The UspA domain-containing protein from Alcaligenaceae presents a binder with a mixed chemical problem. Its site combines a β-strand, whose backbone offers hydrogen bonds, with nonpolar and charged side chains on the neighbouring helices and loops, and a partner has to accommodate all of these at once.

Target sequence: MFKHMLIPIDGSEPSFAAARPAVALARDMRAKVTFLTVTHPFRMLSAEADQIERVRDEYKAYQHDHAQQYLGWAKEICQAADVECEGVEVEHDHPHEAIIEAARKRGCDVIAMGSHGFGGVKAVILGSVTQKVLTHCHIPVLVYR

Starting minibinder, 69 residues: EEEEEEEDREERLVAAPVRFGRHEFVMYWRVRVPRRPRRSGLYRFTVRFRDADGNELRAVAVVRLRKAR

Predicted starting complex, target first:
């Protein structure tokens, strides 16, 4: 029986489409949910440090605002389904590493992710982050259409 | 989920479609298989979960293994 589900949300339609059915499964198993959004670190080369710092701060604020919007939406889904949940924002260069580490750190026993597949195992088309999670993760991964 | 004592085994990623009530997804998980199977053939791996009401969710994957040369 699953006890703690990690649901990554990156603002893409597949990640949003996966959230509701994943929370419904968690509800039926009485599992708690952690929503995770991963923000990308600012990377820029410039000779002008003052301009870099201001641009970096604006970029980080933009990333944070979107992450909080996604997590807010996710918490409403859990509240409507009476599922215990939390939202986590992590800054990381490699989303699949952040996903796997968050699952380990929080004691998640399952990850639920979206896909662009055609249906069936042989016809499923997976996004690059999903493929990397499957390659490196040692707990079950549920992939939703 | 089952843990087995390791004895010349390796992990392999398997997948199975799951339909359980209104739930539909593909489950991916790792199974431990012999690195050197004694026989070639089809190996079946089943994972079972129960919901809060005691209803069983099952995922069944079949893997073809070949005797190492």
């Amino acid at each position: 029986m699953f006890k703690h589900m990690l649901i990554p949300i990156d603002g893409s339609e597949p990640s949003f489409a996966a959230a509701r059915p994943a929370v419904a499964l968690a509800r039926d198993m009485r599992a708690k949910v952690t929503f995770l959004t991963v923000t990308h670190p600012f990377r820029m080369l410039s000779a002008e440090a003052d301009q870099i710092e201001r641009v970096r701060d604006e970029y980080k604020a933009y990333q944070h605002d979107h992450a909080q919007q996604y997590l807010g939406w996710a918490k409403e889904i859990c509240q409507a389904a009476d599922v215990e949940c939390e939202g986590v924002e992590v800054e990381h260069d490699h989303p699949h590493e952040a996903i796997i580490e968050a699952a380990r750190k929080r004691g998640c026993d399952v990850i639920a992710m979206g896909s662009h597949g055609f249906g069936g195992v042989k016809a499923v088309i997976l996004g690059s982050v999903t493929q990397k999670v499957l390659t490196h993760c040692h707990i079950p991964v549920l992939v939703y259409r | 989920e089952e843990e087995e004592e390791e004895e010349d085994r390796e992990e392999r990623l398997v997948a199975a479609p799951v339909r359980f009530g209104r739930h539909e997804f593909v489950m991916y998980w790792r199974v431990r298989v012999p690195r050197r199977p004694r026989r070639s053939g089809l190996y079946r791996f089943t994972v079972r979960f129960r919901d809060a009401d005691g209803n069983e969710l099952r995922a069944v994957a079949v893997v073809r293994l070949r005797k190492a040369r």

Every structure and binding outcome described here came from computation, not from experiment.

In the starting model, the binder's second strand paired with the target's strand, Val26 and Tyr28 making backbone hydrogen bonds to target Val143 and Val141, respectively. Side chains from this strand and its neighbours spread over the surrounding surface. Each design was built on, and compared with, the baseline, meaning the best sequence up to that point. All substitutions were in the binder, and target residues are marked as such.

The first design combined His23→Asn and Glu24→Arg. His23 had rested against target Ala24 and Leu25 and hydrogen-bonded to target Asp28, while Glu24 had formed a salt bridge with target Arg145. The computed verdict was a loss. Asn23 lay against target Pro21 and Tyr144, and Phe20 took over the histidine's former partners. Arg24 made a backbone hydrogen bond to target Arg145, but replacing an ion pair with like charges may have been costly. Neither substitution was tested alone.

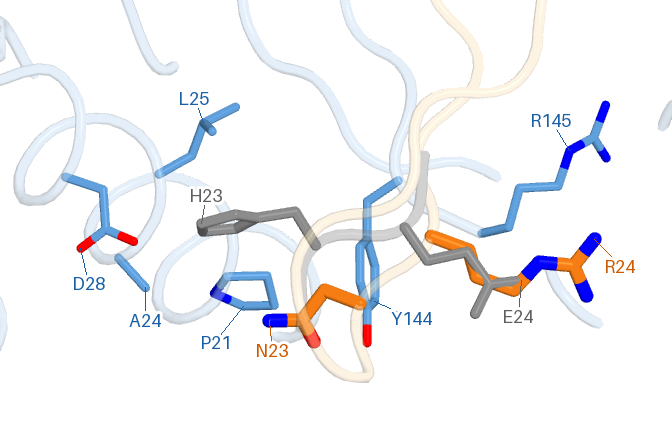
His23→Asn and Glu24→Arg, with old side chains gray, new ones orange, and target residues, including Asp28 and Arg145, blue. The close-ups each come from a single predicted structure, whose polar contacts are dashed; the text goes by what most predictions agree on, which may be fewer bonds.

Leu57→Thr altered a fourth-strand residue that touched target Met29. Its predicted effect was to leave binding about as it was. Threonine made no lasting contact, which suggested that this nonpolar contact contributed little. The baseline kept leucine.

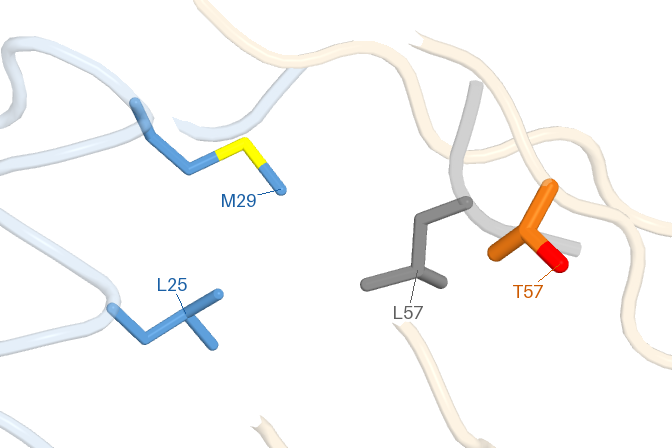
Leu57→Thr, with target Leu25 and Met29.

Phe49→Ser removed a third-strand ring that lay against target Phe2. Under this substitution, the modelled interaction was disfavoured. Serine hydrogen-bonded to the backbone of target Met1, probably a poor exchange for aromatic packing, since such a bond competes with water.

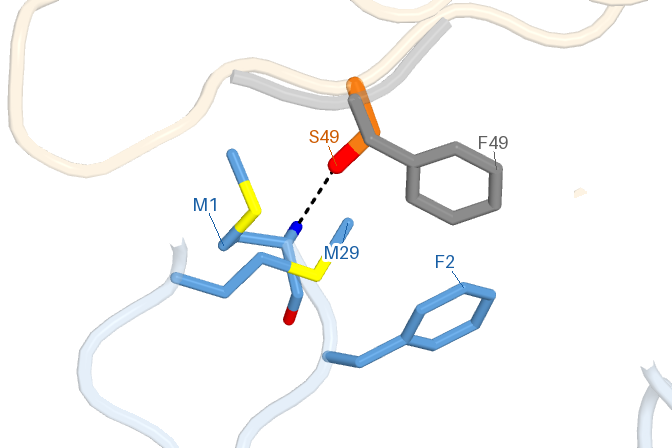
Phe49→Ser, with target Met1, Phe2 and Met29.

Phe25→Trp came with Leu57→Gln. Phe25 had sat among target Leu25, Leu142 and Tyr144, bridging helix and strand, and Leu57 against target Met29. Predicted binding fell short of the baseline. Tryptophan kept the ring's partners and also reached target Pro21, Ala22, Ala112 and Val143, but His23 lost its original helix contacts and Gln57 held none. The larger ring may have crowded its neighbour, although the two substitutions were not separated.

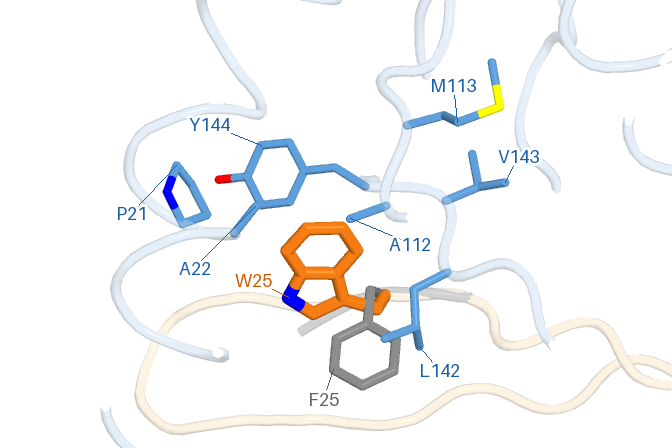
Phe25→Trp, with target Pro21, Ala112, Leu142 and Tyr144.

Tyr28→Trp enlarged a ring that covered target Leu134 and Val143. The prediction was no gain, no loss. Tryptophan preserved these contacts and the backbone bond to target Val141, and added target Leu126. Tyrosine, which stayed, apparently covered the useful surface already.

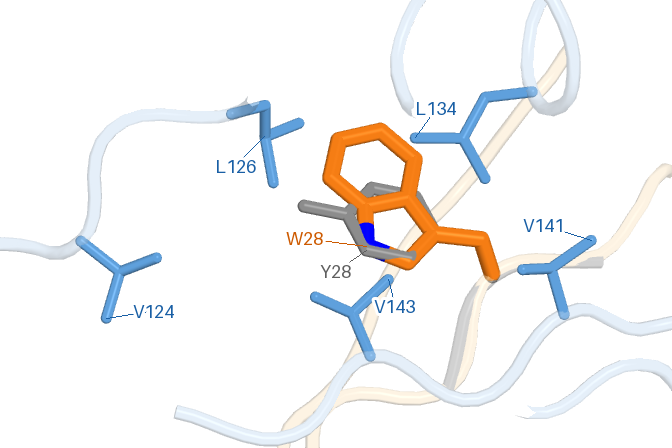
Tyr28→Trp, with target Leu126, Leu134 and Val143.

Leu13→Phe and Ala16→Glu changed the first strand, where Leu13 touched target Leu134 and Ala16 had no persistent partner. The computed verdict was a large loss. Phe13 still met target Leu134 and Glu16 engaged nothing, so the contacts did not explain the result or show which substitution was responsible.

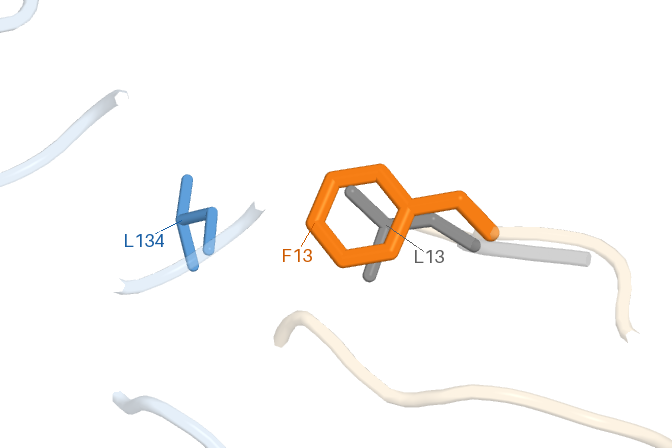
Leu13→Phe beside target Leu134.

Trp29→Glu replaced an indole that rested on target Pro140. What this did to predicted binding was weaken it. Glutamate still touched the proline and Ala52 gained target Met29, but Glu11 lost its hydrogen bond to target His138. A carboxylate was probably a poorer cover for the nonpolar proline ring than an aromatic face.

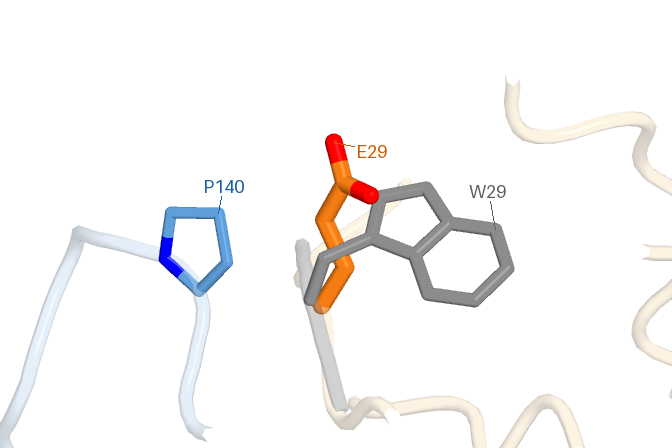
Trp29→Glu beside target Pro140.

Met27→Phe changed a second-strand side chain lying on target Pro140 and Leu142. With phenylalanine there, association was predicted to be less favourable. The ring kept both partners and added target Phe2, while Tyr28 settled against target Val141. No lost contact accounted for the decline; flexible methionine may simply have fitted with less strain.

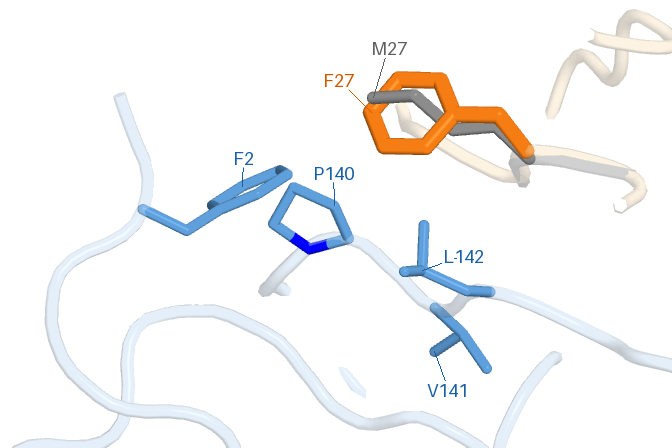
Met27→Phe, with target Phe2, Pro140 and Leu142.

Val47→Tyr was made at a third-strand position with no stable target contact. Its modelled binding outperformed the baseline. Tyrosine reached target Phe2 and Pro140, and Phe49 gained target Met29. The longer aromatic side chain probably covered nonpolar surface beyond valine's reach. This design became the baseline.

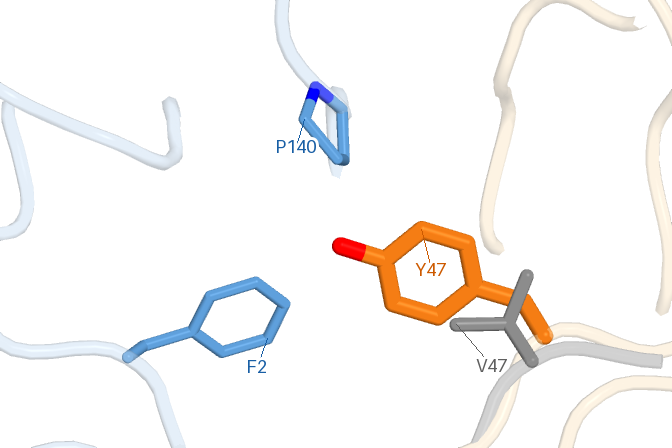
Val47→Tyr, with target Phe2 and Pro140.

Phe25→Met and Tyr28→Phe altered the ring among target Leu25, Leu142 and Tyr144 and the ring over target Leu134 and Val143. This design was one to drop, being predicted to bind worse. Both replacements kept their partners, and Phe20 gained target Met1, Leu25 and Asp28. However, Phe49 and Asp51 parted from target Met29, and Ala52 lost its backbone bond to target Asp28. The cost may have lain in this rearrangement along the helix.

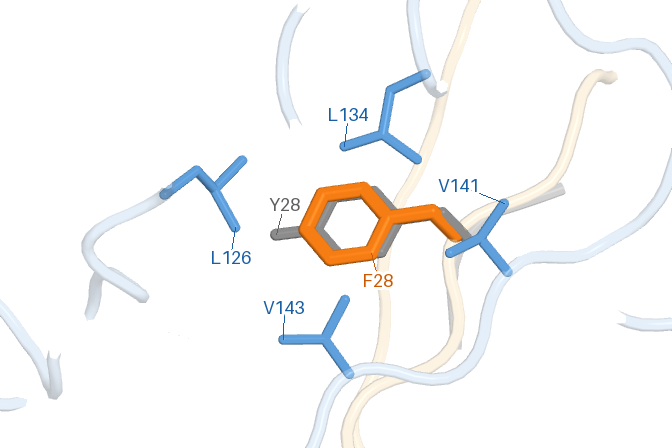
Tyr28→Phe from the double substitution, with target Leu134, Val141 and Val143.

Tyr28→Phe was then made alone, removing only the hydroxyl from the ring over target Leu134 and Val143. The computed verdict was neutral, and tyrosine stayed. Contacts were unchanged, implying that the hydroxyl was dispensable and that Met25 had probably caused the preceding loss.

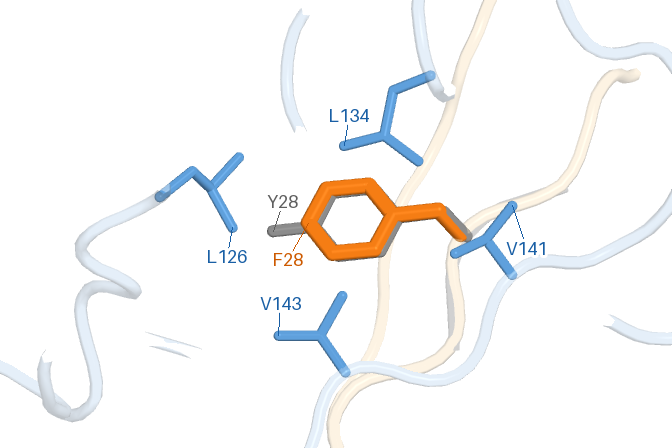
Tyr28→Phe alone, with target Leu134, Val141 and Val143.

Pro17→Glu introduced a charge at a first-strand position that had no regular partner. Its effect was to leave modelled binding essentially unchanged. Glutamate only grazed target Arg145, apparently too loosely for a useful salt bridge, and was not retained.

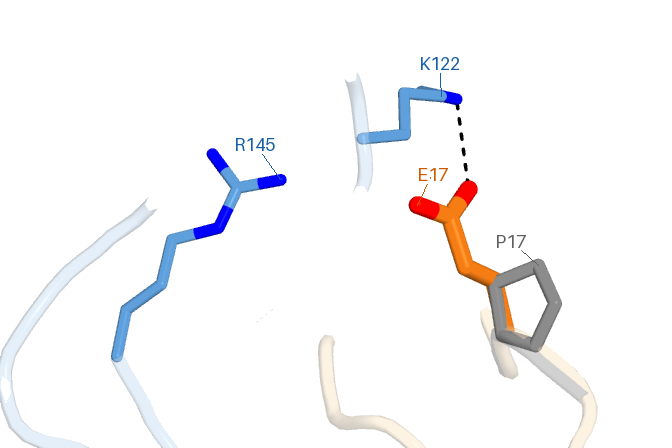
Pro17→Glu, with target Lys122 and Arg145.

Phe25→Tyr was paired with Arg30→Gln. Phe25 had bridged helix and strand, while the binder's Arg30 had hydrogen-bonded to the backbone of target Leu134, Thr135 and Cys137 and leaned on target His138. Under these substitutions, the predicted interaction was strongly disfavoured. Tyr25 bonded to the backbone of target Pro21 but left target Leu25, and His23 lost its original partners. Gln30 merely brushed the target. Arginine's long, cationic side chain suits the carbonyls exposed at a helix end, which shorter, neutral glutamine probably could not satisfy.

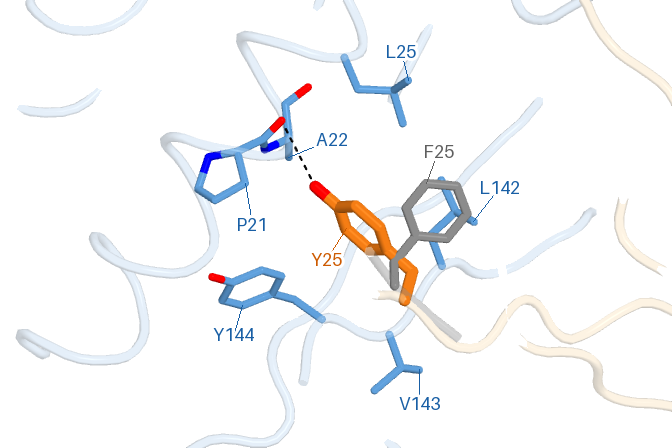
Phe25→Tyr from the double substitution, with target Pro21, Leu25 and Tyr144.

Tyr28→Val and Tyr47→Trp changed the rings over target Leu134 and Val143 and over target Phe2 and Pro140, respectively. In computed binding, the design underperformed the baseline. Val28 kept its backbone bond but no longer reached target Val143. Trp47 retained both partners, while Asp51 and Leu57 lost target Met29. Reduced coverage at position 28 was a plausible cause, though extra bulk at 47 could not be excluded.

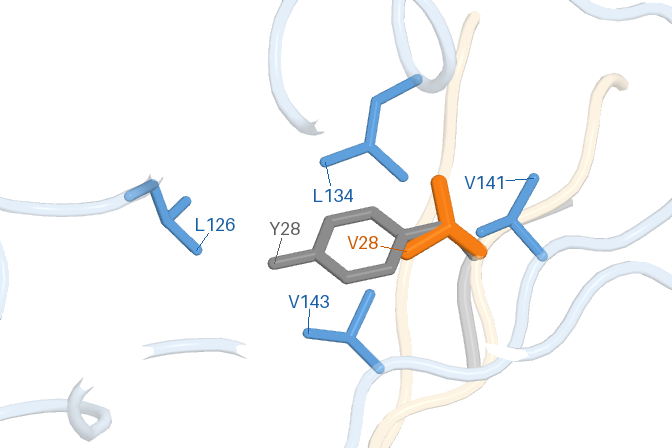
Tyr28→Val, with target Leu134, Val141 and Val143.

Phe25→Ile put a branched aliphatic group in place of the ring among target Leu25, Leu142 and Tyr144. The design was set aside, with weaker binding predicted. Isoleucine held the two strand residues but lost the helix leucine. As in the methionine design, Phe20 moved onto the helix while Phe49, Asp51 and Ala52 lost contacts there. Hydrophobicity alone seemed insufficient without the ring's shape.

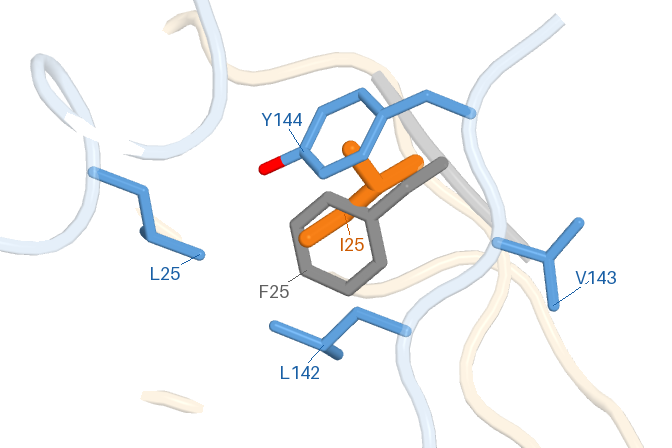
Phe25→Ile, with target Leu25, Leu142 and Tyr144.

His23→Leu and Tyr47→Ala replaced the histidine at target Ala24, Leu25 and Asp28 and the tyrosine at target Phe2 and Pro140. The modelled verdict was a loss. Leu23 touched only target Pro21, Ala47 made no lasting contact, and Asp51 and Leu57 left target Met29. Either the missing hydrogen bond or the missing aromatic cover could have mattered.

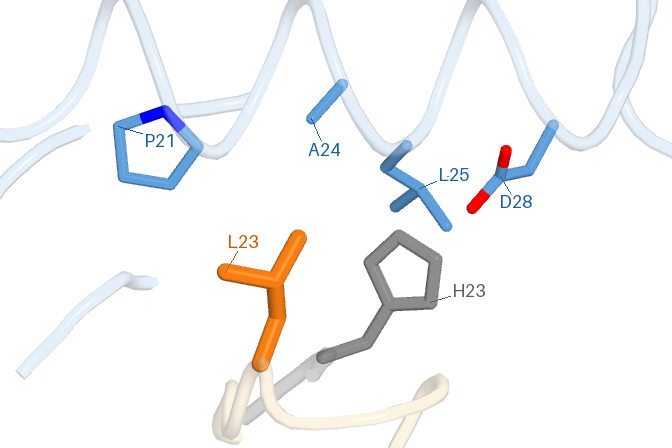
His23→Leu, with target Pro21, Ala24, Leu25 and Asp28.

Tyr43→Arg and Arg50→Ser lay on the third strand, where Tyr43 had no consistent partner and Arg50 only skimmed target Met1 and Met29. What the pair did to predicted binding was strengthen it, and both entered the baseline. Arg43 and Ser50 engaged the target no more than their predecessors, so the contacts offered no explanation. Moving a positive charge away from the target's amino terminus might have helped, but neither substitution could be credited alone.

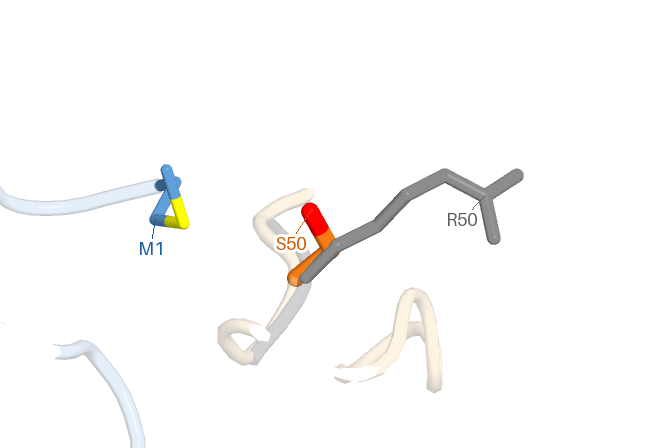
Arg50→Ser beside target Met1.

Phe25→Tyr, now by itself, added a hydroxyl to the ring among target Leu25, Leu142 and Tyr144. Under this substitution, the computed interaction was disfavoured. Tyrosine again bonded to the backbone of target Pro21 and left target Leu25, while His23 lost its bond to target Asp28. Accommodating the hydroxyl apparently disturbed both residues. The decline was smaller than in the design containing Gln30, suggesting a separate role for the binder's Arg30, although the baselines differed.

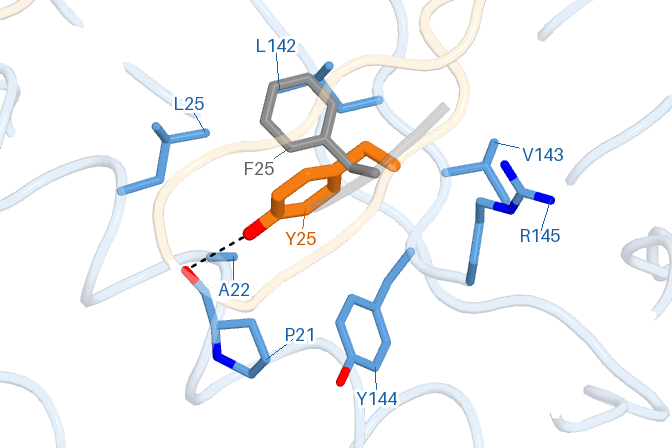
Phe25→Tyr alone, with target Pro21, Leu25, Leu142 and Tyr144.

Arg9→Leu removed a first-strand charge that had no sustained contact with the target. The prediction showed neither gain nor loss, and arginine stayed. Leu9 was likewise unengaged, and new contacts of Val26 with target Phe118 and Trp29 with target Pro140 seemed to add little.

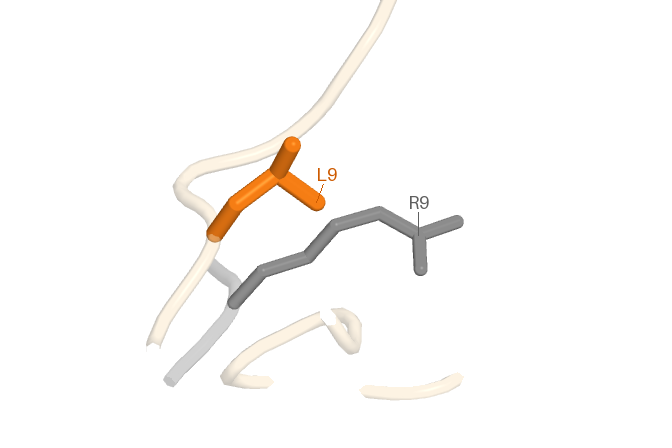
Arg9→Leu, with no target residue near enough to draw.

The best design overall carried Val47→Tyr, Tyr43→Arg and Arg50→Ser. It was predicted to bind far better than the starting sequence, and its interface was modelled with confidence.

Final sequence: EEEEEEEDREERLVAAPVRFGRHEFVMYWRVRVPRRPRRSGLRRFTYRFSDADGNELRAVAVVRLRKAR

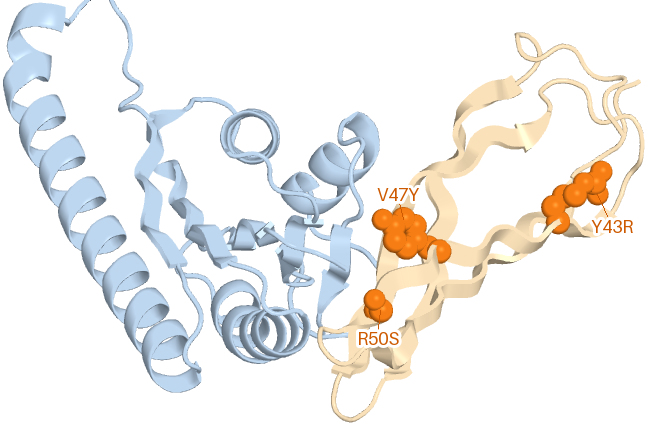
The final complex, with the target pale blue, the binder pale orange and the substituted side chains as orange spheres.

For this target, the predictions favoured a binder strand paired through positions 26 and 28 with target Val143 and Val141, flanked by closely fitted side chains. Position 25 did best with phenylalanine between helix and strand, as every design with a larger, hydroxylated or aliphatic replacement fared worse. Position 28 accepted tyrosine, phenylalanine or tryptophan, whereas 27 preferred methionine to phenylalanine. Aromatic residues at 29, 47 and 49 suited the nonpolar patch around target Phe2 and Pro140. On the less direct evidence of paired substitutions, the models also favoured keeping His23 against target Asp28, Arg30 at the target backbone around Thr135, and Leu13 and Ala16 in the first strand. Positions 9, 17 and 57 tolerated the single changes tried.

The predictions argued against exchanging aromatic cover for small or charged side chains, and against adding bulk or a hydrogen bond where neighbours lost their partners as a result. The one gain traceable to a single substitution came where a previously unengaged position reached nonpolar target surface and left the existing contacts intact.